Side-chain substitutions in a minibinder against a putative restriction endonuclease domain

The surface covered by the binder consisted of a strand at the target's N-terminus, the helix that follows it, a neighboring nonpolar patch and an acidic loop. The target was a putative restriction endonuclease domain-containing protein from Actinomycetes. The 67-residue minibinder paired its first strand with the target's strand through backbone hydrogen bonds and laid its first helix alongside. All structures and changes in binding came from computation, not experiment.

Target sequence: MRVVMLEAPQALLDERRRLGLDGRDEMWDGVLHVVPPAGGPHQGLSSEFFGMMFGVAKARGLVPRMETGLFRTADDYRVPDQLYCRPEHLSDRGAEGAELVVEVRSEDDETYRKLPFFAALGVREVLVLHPTPRRAELYRLVEDRLLPVQADAAGELASDVLGVRVRAVPDALRLTWDGGSADV

Starting binder sequence: SMTTFLQLVLHEFADADATLIIRPDPDSPDDVFIIVDSKDRELGRIVGNVESQMEELIDWARRVLLN

Backbone model:
């Protein structure tokens, strides 16, 4: 479910901000997109991945953020489930770039339609996580497009940004890095 | 209010495989909102006080979004 509002009145946008209702709102070149809160399985996977990768990302000089606006302009921004950026990407409004975006799939979401936006901002990797069944997809920036990365013979996807390998196992995603391993 | 309508629709139909497209009526942008399909064909309107129409609007949304 989503609501798309063409030419949303400023009074409505201001009211949503005042009431704290705009945290997941997106602006797609001036068009407002509103979605419901994420479901329990989505939030569970998102939280576990973020918790496991927080220290890994910081050790690599990245700044991990949940549900932070990623802005091209004031009227063109997305709110990915997670982003991992360089410190210079941070701004008062959110982030102006990212090295990695993580999107946890909800049924009927707009995840794949956002790839051109992320590519245009120079996002190097997009990791797409599926709660049910547990599956992962990795996209990597090649010139101006985010292209799918193929899993290796062991079924592993390797994120260069995080230095982590991801593999689907029964009922989990197995994460492996130099400092450890975890199932989420 | 339009804010209340949005929150109720998003909550009530959170799991629906649907998109609700809304734009202000250019002739009455503060008072009239037009609900359209992907080809900008009018499906319905919200006119005046949203609170007094809320149950009717939710029943309408159920018919449009779930059928």
């Amino acid at each position: 479910m989503r609501v798309v509002m063409l030419e949303a009145p400023q009074a409505l946008l201001d009211e949503r901000r005042r009431l704290g209702l705009d945290g997941r709102d997106e602006m797609w070149d001036g068009v407002l997109h509103v979605v419901p809160p994420a479901g329990g399985p989505h939030q569970g996977l998102s939280s576990e991945f973020f918790g496991m990768m927080f220290g890994v990302a910081k050790a690599r000089g990245l700044v991990p953020r949940m549900e932070t606006g990623l802005f091209r302009t004031a009227d063109d921004y997305r709110v990915p489930d997670q982003l991992y950026c360089r410190p210079e990407h941070l701004s008062d409004r959110g982030a102006e770039g990212a090295e990695l975006v993580v999107e946890v799939r909800s049924e009927d979401d707009e995840t794949y339609r956002k790839l051109p936006f992320f590519a245009a901002l120079g996002v190097r990797e997009v990791l797409v996580l599926h709660p049910t069944p547990r599956r992962a997809e990795l996209y990597r920036l090649v010139e101006d497009r985010l292209l799918p990365v193929q899993a290796d013979a062991a079924g592993e996807l390797a994120s260069d940004v995080l230095g982590v390998r991801v593999r689907a196992v029964p009922d989990a995603l197995r994460l492996t890095w130099d400092g450890g391993s975890a199932d989420v | 209010s339009m804010t209340t309508f949005l929150q109720l629709v998003l909550h009530e139909f959170a799991d629906a495989d649907a998109t609700l497209i809304i734009r202000p009526d250019p002739d009455s942008p503060d008072d009239v909102f037009i609900i359209v399909d992907s080809k900008d064909r009018e499906l319905g309107r919200i006119v005046g006080n949203v609170e007094s129409q809320m149950e009717e609007l939710i029943d309408w949304a159920r018919r449009v979004l779930l059928n």

Each mutant was compared with its parent, the best design up to that point. Mutations always refer to the binder, and target residues are identified as such.

1. The mutations L6->Y, A14->L and F33->I were predicted to destabilize the complex greatly. Y6 still lay against target V3 and M5 and added a hydrogen bond to target R16, but binder Q7 lost its own bond to that arginine, and binder M2 left target M5 and L12. L14 exchanged packing on target P36 for a backbone bond to target M1, while position 33 lost contact with target P9. The larger side chains may have displaced the first helix. The starting design remained the parent.

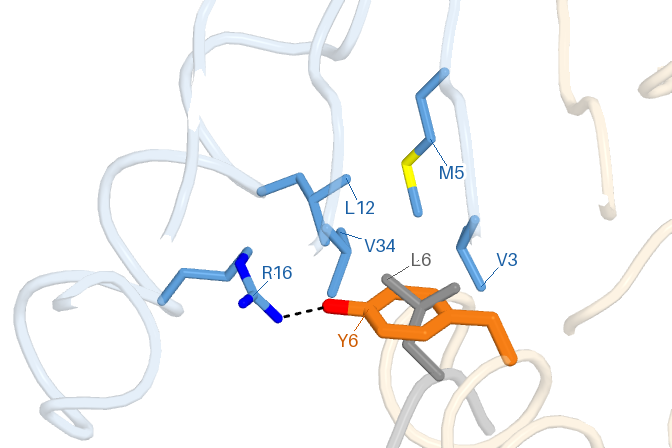
L6->Y near target V3, M5 and R16, with the old side chain in gray, the new one in orange and target residues in blue. The close-ups each come from a single predicted structure, whose polar contacts are dashed; a bond that most other predictions lack is treated as absent in the text.

2. With D17->N, T19->E and I58->M, predicted affinity was higher. D17 had placed a negative charge beside target D108, and the neutral asparagine kept the contact, presumably without the repulsion. On the binder's strand, E19 replaced a hydrogen bond to target R2 with a salt bridge, although it also lay near the acidic target E110. Position 58, in the second helix, made no lasting target contact before or after. The separate contributions were unresolved, and all three mutations were carried forward.

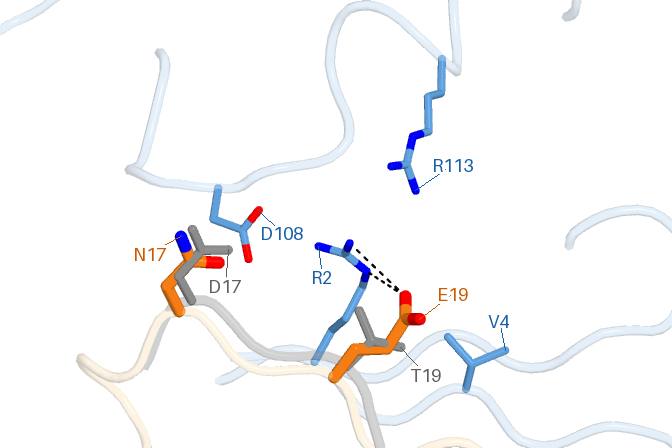
T19->E and D17->N with target R2, V4, D108 and R113.

3. Combining M2->S, N17->Y and L20->I was predicted to be highly deleterious. No reliable bound structure emerged, so only the old contacts offered clues. Binder M2 had rested on target M5 and L12, and binder L20 had covered target V3 while its backbone paired with target R2 and V4. Shortening the first side chain and moving the branch point of the second may have spoiled both fits. The parent was kept.

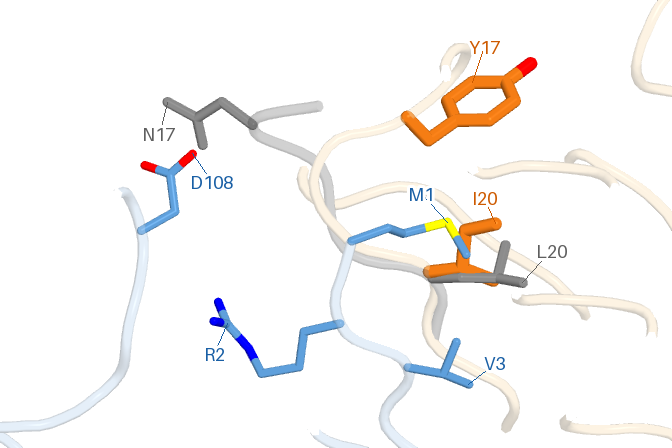
L20->I and N17->Y with target M1, R2, V3 and D108.

4. The pair V9->W and L65->Y was predicted to be neutral. Despite its size, W9 in the first helix only grazed target M1 and V3, and Y65 in the second helix lost the leucine's contact with target M1. New packing elsewhere on target V4, M5 and P9 may have offset lost contacts with target V3 and R16. Neither mutation was retained.

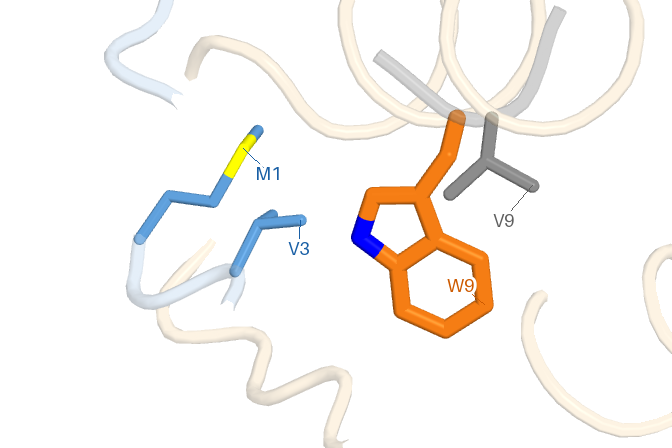
V9->W beside target M1 and V3.

5. The mutant carrying M2->W and L20->Y had a much lower predicted affinity and was set aside. It could not be placed on the target with confidence. Both mutations put large aromatic rings where aliphatic side chains had fitted, against target M5 and L12 in one case and target V3 in the other, so crowding was a plausible cause.

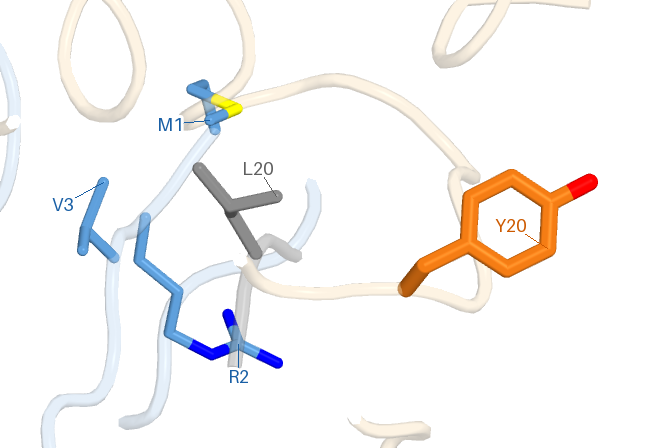
L20->Y, overlaid on the parent's pose, with target M1, R2 and V3.

6. Pairing L20->Y with I22->V was expected to hurt binding severely. The binding mode was again uncertain. In the parent, these two strand residues made backbone bonds to target R2, V4 and L6, and their side chains met target V3 and M5. The tyrosine shared with mutant 5 was the likelier culprit, though it was never tested alone and valine may also have removed useful packing. The parent was unchanged.

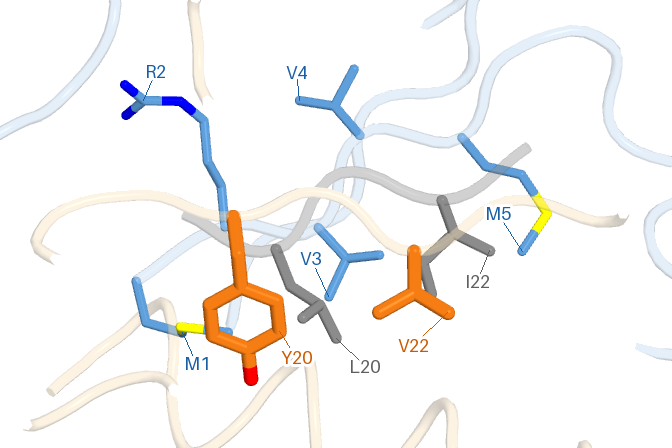
I22->V and L20->Y, overlaid on the parent's pose, with target residues M1 through M5.

7. Together, L6->Y, L10->I and E19->Y were predicted to be very harmful, and they were discarded. The mutant gave no dependable model of the complex. Binder L10 had nestled among target V3, V34, V35 and P36, with binder L6 also against target V3. A β-branched residue and a bulky ring may have disturbed this helix face, while tyrosine at position 19 could not form the salt bridge to target R2.

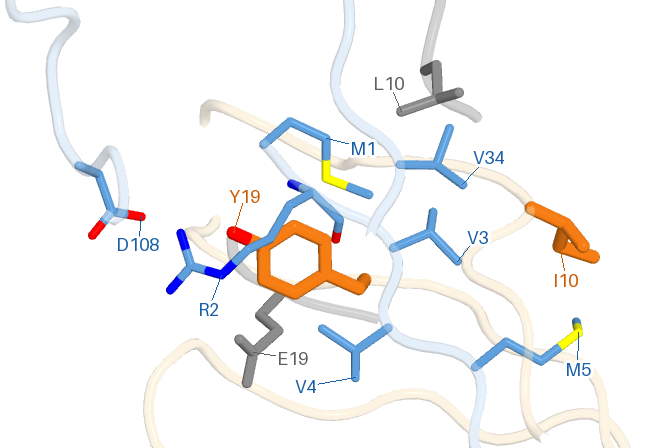
L10->I and E19->Y, overlaid on the parent's pose, with target R2, V3, V4 and V34.

8. The mutations T3->V, A14->Q and P29->A left predicted affinity about the same. In the first helix, valine traded the threonine's hydrogen bond to target E15 for packing against target E15 and R16, perhaps an even exchange. In the binder's loops, Q14 still touched target P36, and A29 gave up only a marginal contact with target P9. The parent stayed in place.

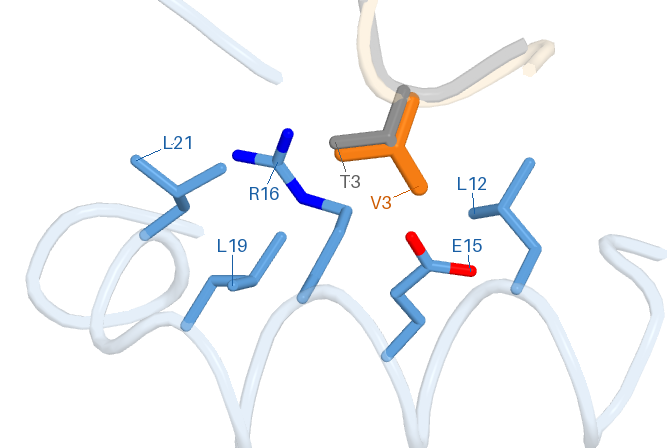
T3->V among target L12, E15, R16, L19 and L21.

9. Introducing L6->I and A18->G was predicted to destabilize the complex substantially. The binder adopted a different pose, with I6 against target M1, R2 and V3. Binder A18 had made a backbone bond to target R2 just ahead of the paired strand, whereas G18 held no stable contact. Glycine can form the same bond, so its flexibility may have been the problem. This mutant was dropped.

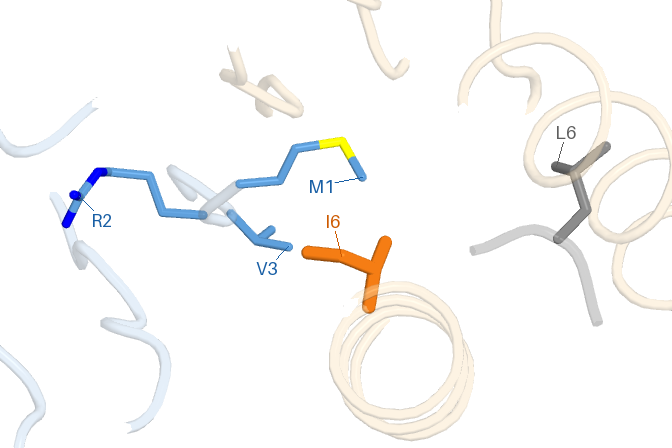
L6->I with target M1, R2 and V3, the parent being overlaid on the mutant's pose.

10. The combination of L6->I and Q7->E was predicted to be beneficial. Here I6 kept the contact with target V3 and also reached target V34. Binder E7 stayed against target L21 and turned the hydrogen bond to target R16 into a salt bridge. Either change could have supplied the gain, and the result suggested that glycine had been the main liability in mutant 9. Both mutations entered the parent.

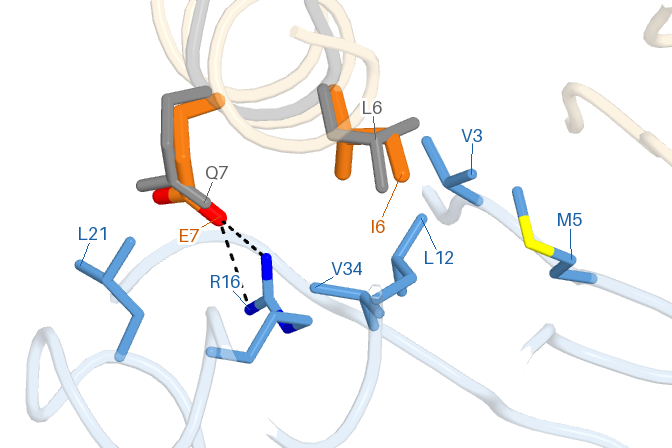
L6->I and Q7->E with target V3, R16, L21 and V34.

11. With E19->D, L20->Q and R23->P, predicted affinity was far lower. No convincing bound arrangement was found. All three mutations lay in the pairing strand: aspartate shortened the reach toward target R2, glutamine set a polar group where leucine had met target V3, and proline replaced a residue that had leaned on target L6. Aspartate and proline also suit strands poorly, so the strand itself may have suffered. None was kept.

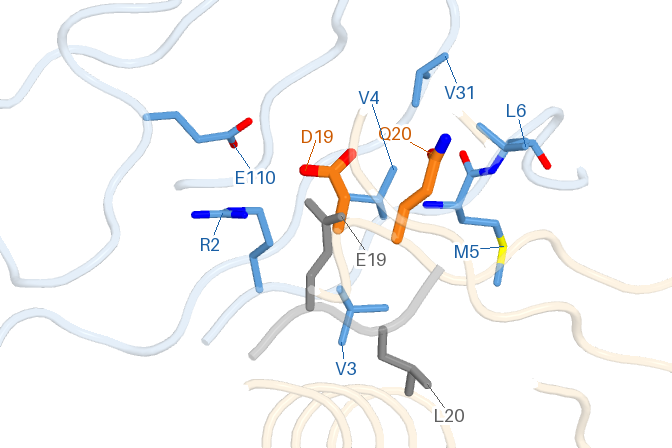
E19->D and L20->Q, overlaid on the parent's pose, with target R2, V3, V4 and E110.

12. The mutations E7->Q, E19->T and D31->H were predicted to stabilize the complex. The first two restored starting residues, replacing the salt bridges to target R16 and R2 with hydrogen bonds and removing a negative charge near target E110. H31, in the second strand, only brushed target M5. Elsewhere, binder F13 and A14 gained backbone bonds to target M1, although some packing on target R2, V3 and P36 was lost. The salt bridges thus appeared dispensable, but no single mutation could be credited. This mutant became the parent.

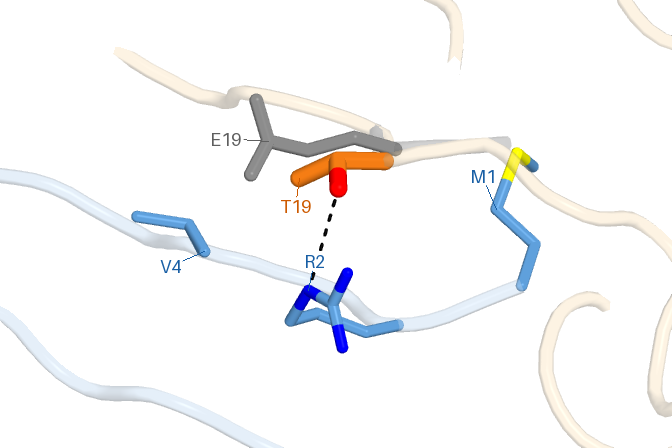
E19->T with target M1, R2 and V4.

13. The set I6->G, N17->Y and A18->T was expected to hurt binding greatly and was not adopted. Its position on the target could not be established. Glycine removed the side chain that had met target V3 and V34, and probably weakened the helix. The other mutations added bulk to a loop where N17 had hydrogen-bonded to target E107 and the A18 backbone to target R2 and D108.

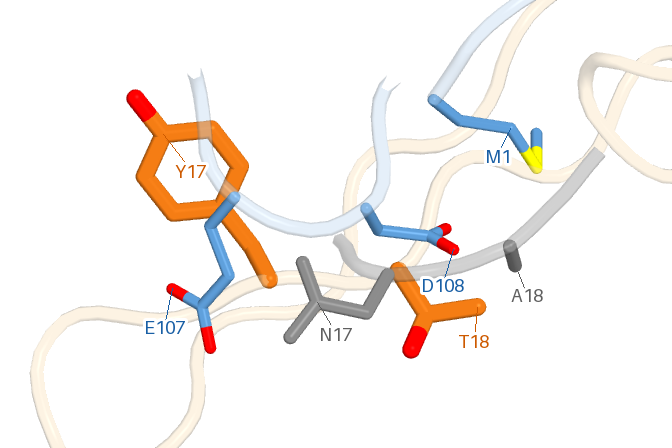
A18->T and N17->Y, overlaid on the parent's pose, with target M1, E107 and D108.

14. Taken together, N17->S, R23->K and P24->Y were predicted to be harmless but gave no advantage. S17 hydrogen-bonded to target D108 instead of target E107. Y24 spread across target M5, E7 and P9 and added a backbone bond to target L6. However, K23 scarcely reached target L6, and binder A18 lost its bond to target D108, so gains and losses may have cancelled. The parent was retained.

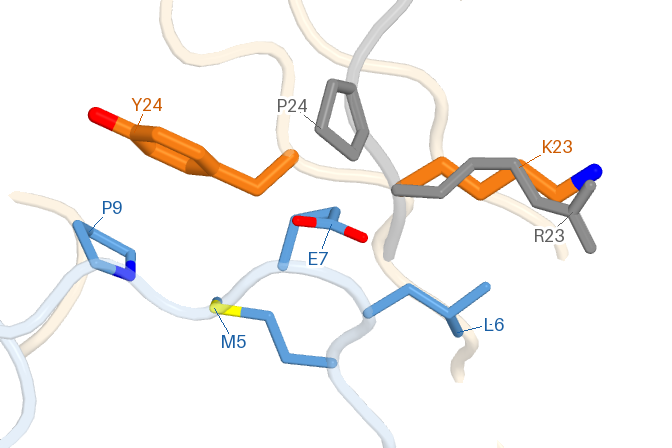
P24->Y and R23->K with target M5, L6, E7 and P9.

15. The mutations M2->I, I6->K and Q7->N were predicted to be strongly deleterious. No trustworthy complex was obtained. All three altered the binding face of the first helix. Lysine brought a charge to a position facing the nonpolar target V3 and V34, asparagine may have been too short to reach target R16, and isoleucine may have fitted target M5 and L12 less well than methionine. These mutations were rejected.

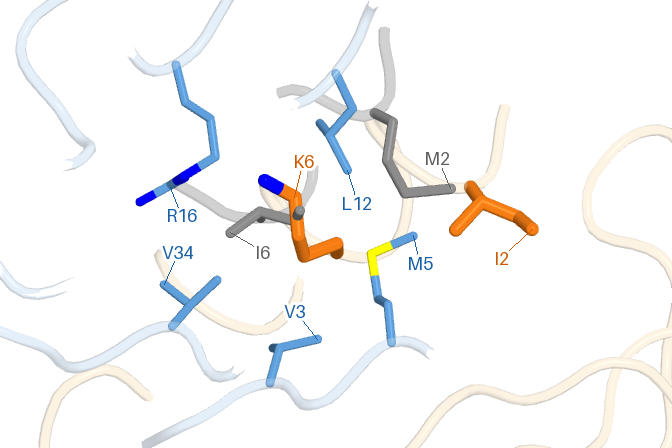
I6->K and M2->I with target V3, M5, L12 and V34.

The best design overall was mutant 12, whose predicted affinity was much higher than that of the starting design and whose interface was modelled with confidence. It differed from the start by L6->I, D17->N, D31->H and I58->M.

Final binder sequence: SMTTFIQLVLHEFADANATLIIRPDPDSPDHVFIIVDSKDRELGRIVGNVESQMEELMDWARRVLLN

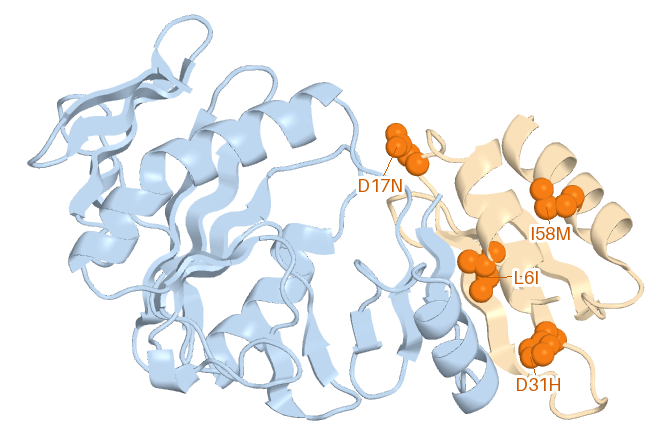
The final complex, with the target in pale blue, the binder in pale orange and side chains that differ from the start as orange spheres.

Because mutations were made in groups, preferences at single positions remained inferences. The predictions favored a binder whose residues 18, 20 and 22 paired with the backbone of target R2, V4 and L6, with alanine at 18, and with L20 and I22 covering target M1, V3 and M5. On the first helix they favored the nonpolar, nonaromatic M2, I6 and L10 against target M5, L12, V3 and V34 through P36. Glutamine or glutamate suited position 7 opposite target R16, threonine or glutamate suited position 19 opposite target R2, and the best design used the neutral residue at both. Beside the acidic target E107 and D108, they favored a small, uncharged polar residue at position 17, either asparagine or serine. The changes to avoid were those that accompanied large predicted losses, notably replacing M2 or L20, placing tyrosine, glycine or lysine at 6, tyrosine at 17, or glycine or threonine at 18, and introducing proline at 23 in the pairing strand.